# Substitutions in a minibinder against toxin HicA

The target is toxin HicA from Sphingomonadales.

Target sequence: MTKIGKLYASVLTNPGGTLNFRDFERLVLAAGFVLMRIRGSHRAYRHAAADRLLVIQPRGKEAKPYQVREFLDMIEEYQLTVED

Starting minibinder: PSEEEVEEHLEELEEAGQAGLVRQLRGAYRAAREVREAEEPDLAKALRALDMLQEAESNVHLYIRRHPGQLEEAARALVRGARELIDEFIEEYL

Backbone model:
Amino acid sequence: MTKIGKLYASVLTNPGGTLNFRDFERLVLAAGFVLMRIRGSHRAYRHAAADRLLVIQPRGKEAKPYQVREFLDMIEEYQLTVED
Amino acid sequence: PSEEEVEEHLEELEEAGQAGLVRQLRGAYRAAREVREAEEPDLAKALRALDMLQEAESNVHLYIRRHPGQLEEAARALVRGARELIDEFIEEYL
Repeated sequence: MTKIGKLYASVLTNPGGTLNFRDFERLVLAAGFVLMRIRGSHRAYRHAAADRLLVIQPRGKEAKPYQVREFLDMIEEYQLTVED
Repeated sequence: PSEEEVEEHLEELEEAGQAGLVRQLRGAYRAAREVREAEEPDLAKALRALDMLQEAESNVHLYIRRHPGQLEEAARALVRGARELIDEFIEEYL
């Protein structure tokens, strides 16, 4: 299992747990999202299969749990694949 | 949904004991309205309103998961309303 595959599995197991924001961005990129825009700390990501943007920002060095939930919801909704 | 429909659904949730979630949604809607009615764009306020809307929407989704079959139509309408504002704010301010 790759480094990204292990990270994704751990997030699926505990989505409300602590996740480093850089690691969260790595997952977002691995799922096929492309960074479109940065405005302040806000990062807007697009995916070709999705009809809405994923907007994320750090809380300190950590990902915000509700944004991780939105990411996971988008994977399920749009049947996205995390590149392993 | 219309502003009237949103208020009706918020009242239903409040009567069902979800006062905290209702306060969060009302606060998010108020913040968004203040940005929309401002004479000049205020990016910081717009991004703050966006953050409040996203968190409130996420918490309505949690309500639906934790209370299956309870006020589901109302909760899903509130999700749609929040998502419409979220998408509008992303388009306008990001």

All structures and binding changes here are computational predictions, with none measured experimentally.

## Trial 1: Leu43Val and Glu55Arg

With Leu43Val and Glu55Arg in the binder's third helix, predicted affinity holds about level. Valine rests against target Arg39 as leucine does, and arginine takes over glutamate's packing on target Tyr66. Tolerance of a charge reversal suggests that position 55 works through its carbon chain. The starting sequence remains the working design.

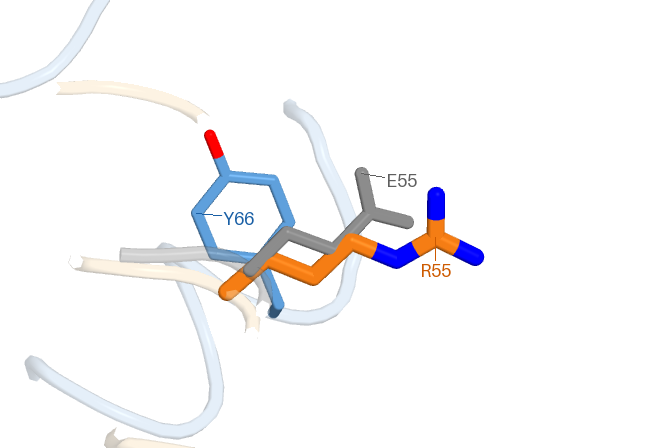
Glu55Arg beside target Tyr66, with the old side chain gray, the new one orange and target residues blue, as in every close-up. These views use one predicted model apiece and draw its polar contacts as dashes; the text counts only contacts that most of the models share.

## Trial 2: Glu55Pro and Tyr93Arg

Predicted affinity falls sharply with Glu55Pro and Tyr93Arg. Originally, Glu55 packs on target Tyr66, and Tyr93, in the fourth helix, has a backbone hydrogen bond with target Arg39. The variant cannot be placed reliably. Proline may distort the third helix, or the new arginine may repel Arg39. Neither is kept.

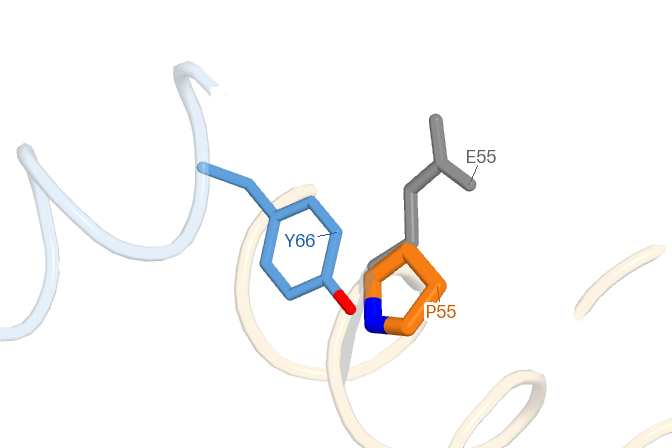
Glu55Pro and target Tyr66.

## Trial 3: Leu50Glu and Leu62Ile

Leu50Glu and Leu62Ile bring a large fall in predicted affinity and are discarded. These third-helix leucines only graze target Val55 and Arg69, respectively, and the variant's binding mode is uncertain. Such light contacts explain little, though a charge beside hydrophobic Val55 could be costly.

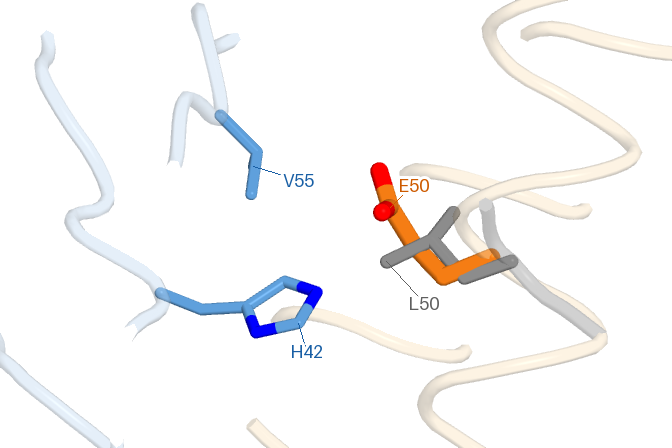
Leu50Glu near target His42 and Val55.

## Trial 4: Leu47Met and Ile90Lys

Combining Leu47Met with Ile90Lys makes predicted affinity fall steeply. In the working design, Leu47 (third helix) lies against target His42, and Ile90 (fourth helix) against target Val55. No dependable complex emerges for the variant. Lysine seems poorly suited to a nonpolar contact, but methionine may share the blame. Both are dropped.

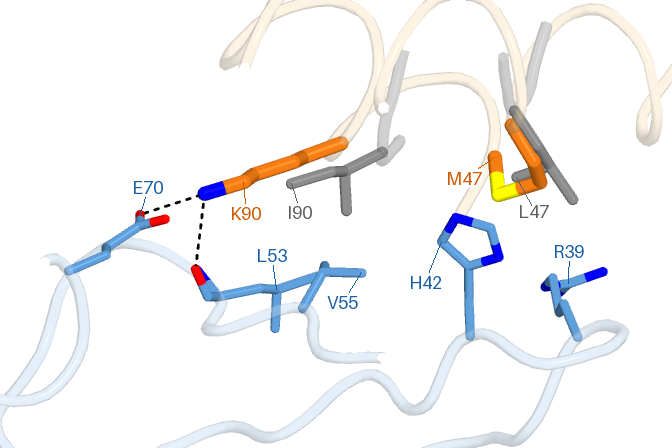
Ile90Lys and Leu47Met with target Arg39, His42, Leu53, Val55 and Glu70.

## Trial 5: Asn59Leu and Leu62Met

After Asn59Leu and Leu62Met, predicted affinity falls a long way. Both original third-helix residues brush target Arg69, which methionine still does and the new leucine does not. Elsewhere, binder Ser58 loses its hydrogen bond to Arg69, Arg65 its salt bridge to target Asp73, and Leu43 its packing on target Arg39. The cost may lie in these indirect losses. The working design stays.

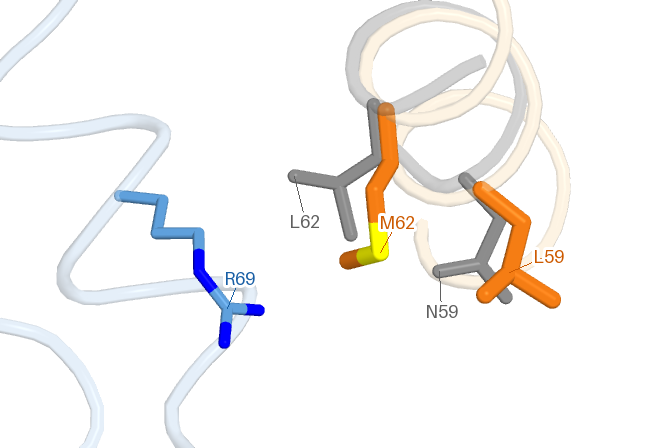
Leu62Met and Asn59Leu around target Arg69.

## Trial 6: Leu47Ala and Glu55Met

Leu47Ala with Glu55Met gives a large fall in predicted affinity. Methionine preserves the packing on target Tyr66, but alanine hardly reaches target His42. Binder Asp51 trades its hydrogen bond with His42 for one with Tyr66, while Leu94 picks up contact with His42. Poorer support for that histidine is a plausible cause, and the pair is set aside.

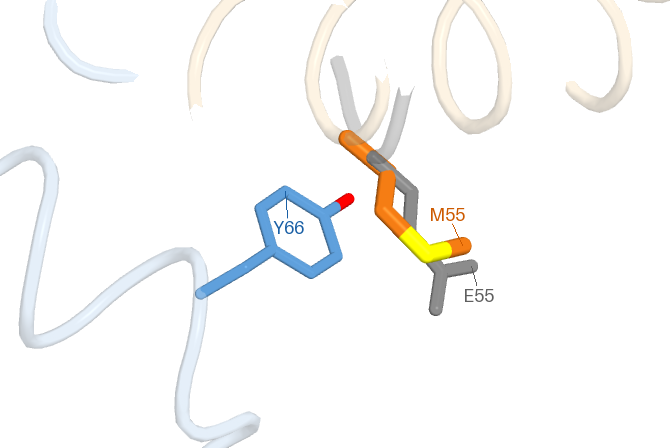
Glu55Met next to target Tyr66.

## Trial 7: Asp51Thr and Ser58Ala

Predicted affinity falls with Asp51Thr and Ser58Ala, both in the third helix. Threonine retains aspartate's hydrogen bonds to target His42 and Gln57, without the charge. Alanine packs on target Tyr66 but lacks the hydroxyl that bonds to target Arg69. Binder Gln54 gains a hydrogen bond to target Val55's backbone, and Leu43 loses touch with target Arg39. The lost charge or hydroxyl could be responsible, and neither substitution is retained.

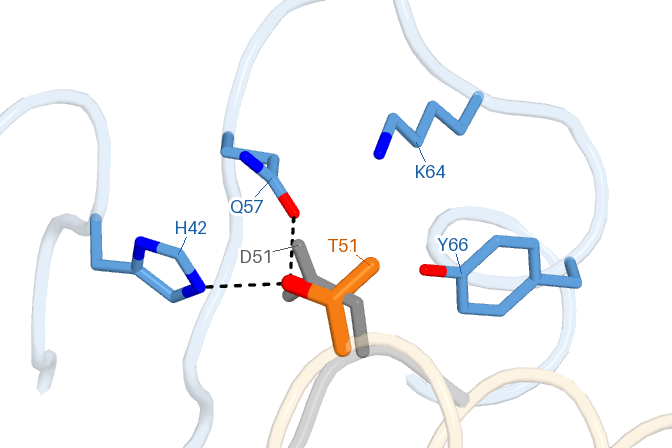
Asp51Thr among target His42, Gln57, Lys64 and Tyr66.

## Trial 8: Leu43Trp and Ile90Trp

Introducing Leu43Trp and Ile90Trp causes predicted affinity to fall heavily. The original side chains pack on target Arg39 and Val55, respectively, while the variant finds no convincing placement. The added bulk may crowd the interface, though this trial cannot show which ring matters. Both are left behind.

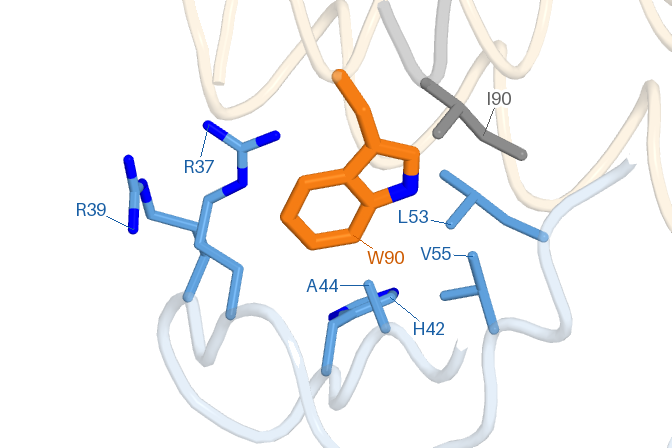
Ile90Trp with target Arg37, Arg39, His42, Ala44, Leu53 and Val55.

## Trial 9: Arg65Leu and Asp87Asn

Under Arg65Leu and Asp87Asn, predicted affinity falls. Leucine cannot replace the third helix's salt bridge to target Asp73, and asparagine loses the fourth helix's faint contact between Asp87 and target Arg52. Each removes a charge complementary to the target, which probably explains the decline. The working design is unchanged.

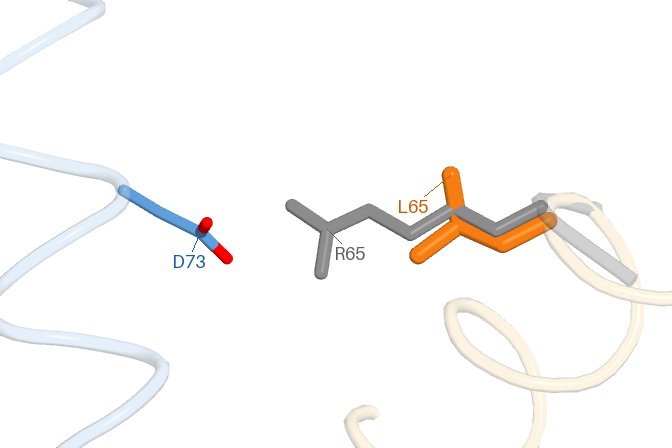
Arg65Leu opposite target Asp73.

## Trial 10: Leu47Ala and Ile90Val

Leu47Ala and Ile90Val produce a steep fall in predicted affinity. They shorten the side chains that pack on target His42 and Val55, and the variant's position becomes uncertain. Both variants containing Ala47 fare badly, suggesting that leucine's reach matters, although alanine is never tested alone. The pair is discarded.

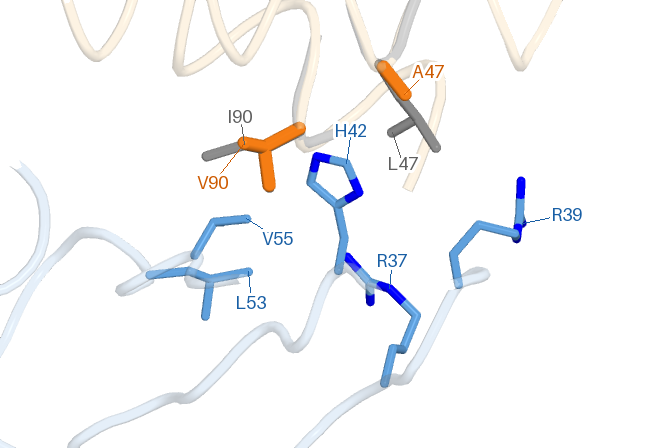
Ile90Val and Leu47Ala with target Arg37, Arg39, His42, Leu53 and Val55.

## Trial 11: Glu39Arg and Leu43Phe

Predicted affinity rises with Glu39Arg and Leu43Phe. The binder's position 39, in a loop, has no lasting target contact before or after. Phenylalanine takes over the packing on target Arg39, where an aromatic face can suit the flat guanidinium group. Binder Leu47 now reaches that arginine too, and Leu94 adds target Ala44. This broader packing may explain the gain, and both substitutions enter the working design.

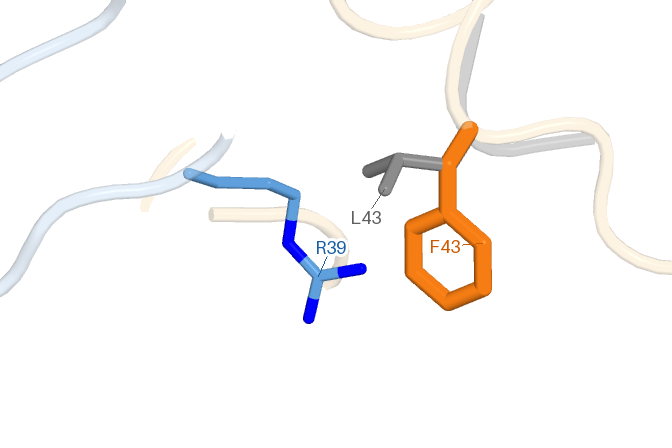
Leu43Phe against target Arg39.

## Trial 12: Tyr93Leu and Leu94Gln

With Tyr93Leu and Leu94Gln at the binder's C-terminus, predicted affinity falls sharply. In the working design, these positions make backbone hydrogen bonds with target Arg39 and Arg37, respectively, and Leu94 packs on target Arg39, Ala44 and Val55. The variant has no trustworthy bound arrangement. Polar glutamine may suit that patch poorly, or the tyrosine ring may be needed. Neither is adopted.

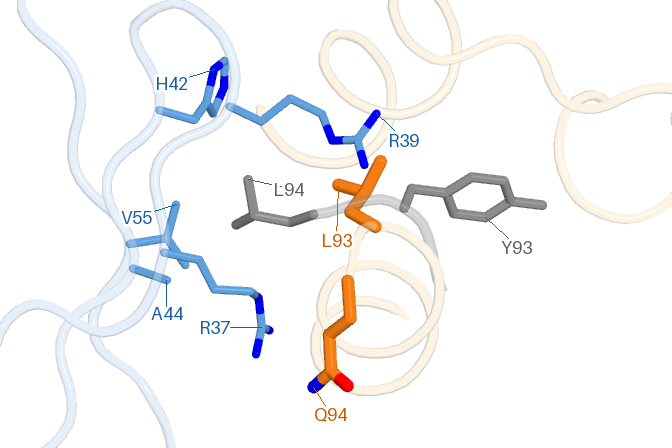
Leu94Gln and Tyr93Leu, overlaid on the earlier design's pose, with target Arg37, Arg39, His42, Ala44 and Val55.

## Trial 13: Phe43Trp and Leu94Met

Phe43Trp and Leu94Met leave predicted affinity essentially unchanged. Tryptophan continues to pack on target Arg39. Methionine keeps the backbone hydrogen bond with target Arg37 and the packing on Ala44 and Val55, exchanging Arg39 for target His42 and Arg43. Since tryptophan fits at 43 here, Ile90Trp becomes the likelier problem in trial 8. The working design keeps Phe43 and Leu94.

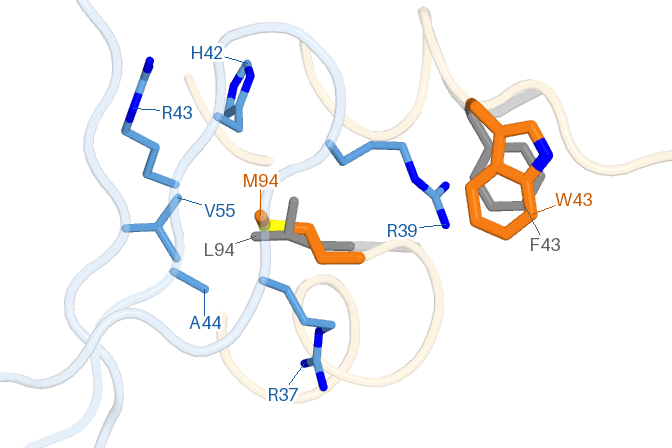
Leu94Met and Phe43Trp with target Arg37, Arg39, His42, Arg43, Ala44 and Val55.

## Trial 14: Phe43Ile and Gln54Met

Following Phe43Ile and Gln54Met, predicted affinity rises. Isoleucine still packs on target Arg39, so a ring appears unnecessary. In the third helix, Gln54 packs only on target Tyr66, whereas flexible, nonpolar methionine spans Tyr66 and target Val55. Binder Asp51 adds packing on target His42 and a backbone hydrogen bond with Tyr66, and Ser58 settles against Tyr66. Methionine is a plausible contributor, though not isolated. Both are carried forward.

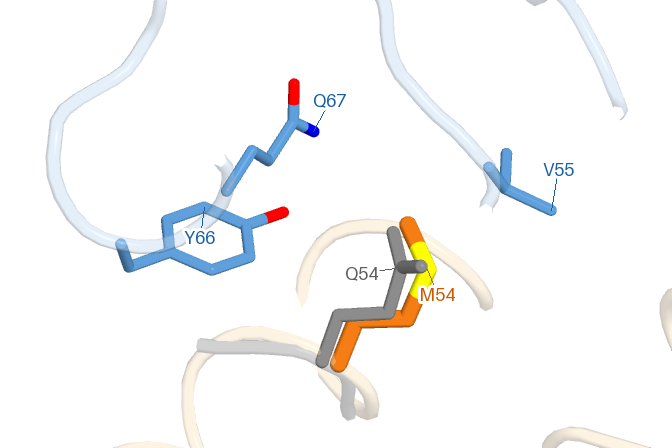
Gln54Met with target Val55, Tyr66 and Gln67.

## Trial 15: Leu50Ile and Arg83His

Leu50Ile and Arg83His lead to a large fall in predicted affinity. Isoleucine gains packing on target Val55. In the fourth helix, histidine replaces a like-charge encounter with target Arg52 by packing and a hydrogen bond. Binder Asp87 and Ile90 gain contacts too, including with target Leu53. However, binder Leu47 loses target Arg39, Leu94 loses Val55, and Asp51 loses its backbone bond with Tyr66. The contacts do not clearly account for so large a decline. Both substitutions are dropped.

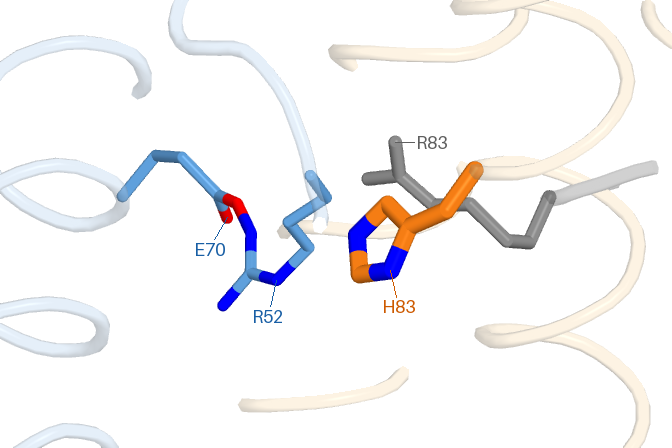
Arg83His near target Arg52 and Glu70.

## Trial 16: Met54Phe and Arg65Tyr

Predicted affinity falls steeply with Met54Phe and Arg65Tyr, and the modelled complex becomes unreliable. A rigid ring may not fit where methionine meets target Val55 and Tyr66. Tyrosine removes a positive charge near target Arg69, but also forfeits the salt bridge to target Asp73. The working design stays.

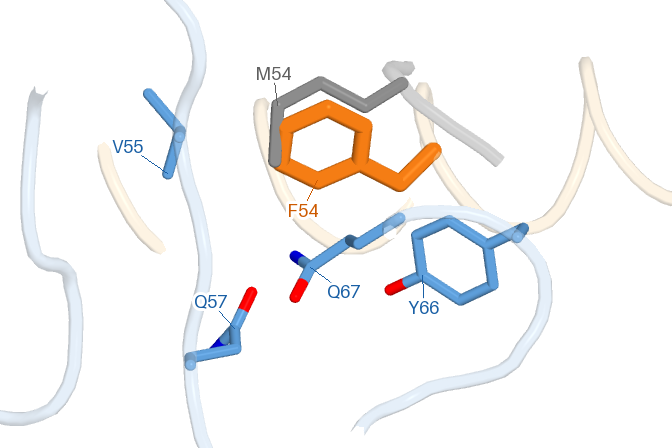
Met54Phe among target Val55, Gln57, Tyr66 and Gln67.

## Trial 17: His61Lys and Ala77Ile

His61Lys and Ala77Ile make predicted affinity rise. Neither original residue has a stable target contact, and Ile77, in the fourth helix, has none either. Lys61 reaches from the third helix to form salt bridges with target Glu70 and Asp73, which plausibly outweigh its closeness to target Arg52. Binder Leu94 gains packing on target His42, while Asp51 gives up its His42 packing and its backbone bond with Tyr66. Both substitutions are kept.

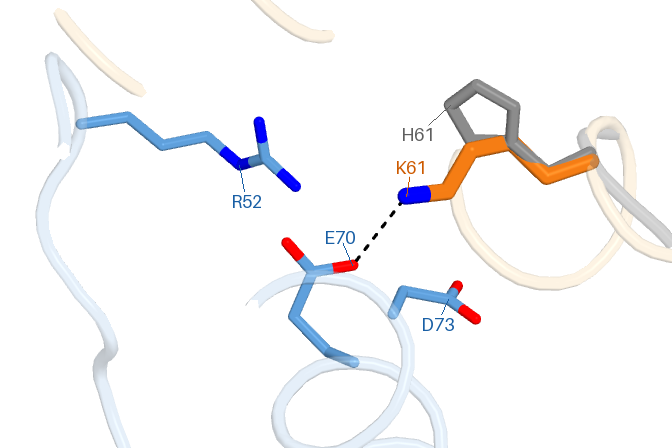
His61Lys with target Arg52, Glu70 and Asp73.

## What the predictions favor against HicA

The best design carries Glu39Arg, Leu43Ile, Gln54Met, His61Lys and Ala77Ile. Its predicted affinity is far above the starting design's, and its interface is modelled with confidence.

Final sequence: PSEEEVEEHLEELEEAGQAGLVRQLRGAYRAAREVREAREPDIAKALRALDMLMEAESNVKLYIRRHPGQLEEAARILVRGARELIDEFIEEYL

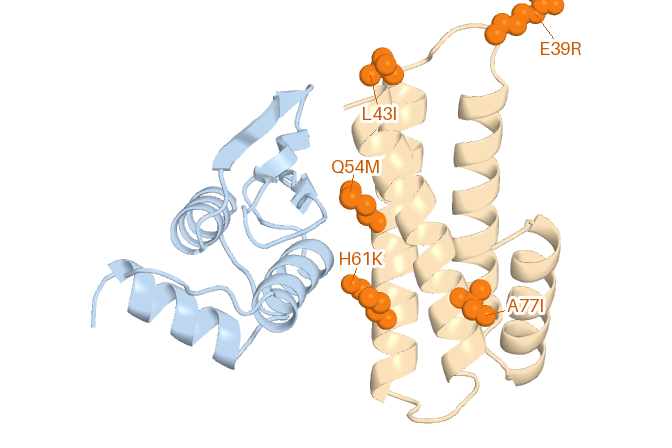
The final complex, with the target pale blue, the binder pale orange and side chains that differ from the start as orange spheres.

Every trial pairs substitutions, so preferences at single positions are inferences. The predictions favor medium-sized hydrophobic side chains in the binder: Leu47 against target Arg39 and His42, Met54 across Val55 and Tyr66, and Ile90 against Leu53 and Val55. Leucine or methionine at 94 covers target His42, Ala44 and Val55, while the C-terminal region makes backbone hydrogen bonds with Arg37 and Arg39. Position 43 accepts varied hydrophobic residues, and 55 tolerates either charge.

On the polar side, they favor binder Asp51 bonding to target His42 and Gln57, and Ser58 and Asn59 bonding to Arg69. Target Glu70 and Asp73 call for long, positive side chains, supplied by binder Lys61, Arg65 and Arg83.

The predictions argue against shrinking binder position 47, putting proline in the third helix, placing charge at 50 or 90, and removing the charge at 65. Large rings at 54 or 90 and glutamine at 94 also appear only in variants with much lower predicted affinity.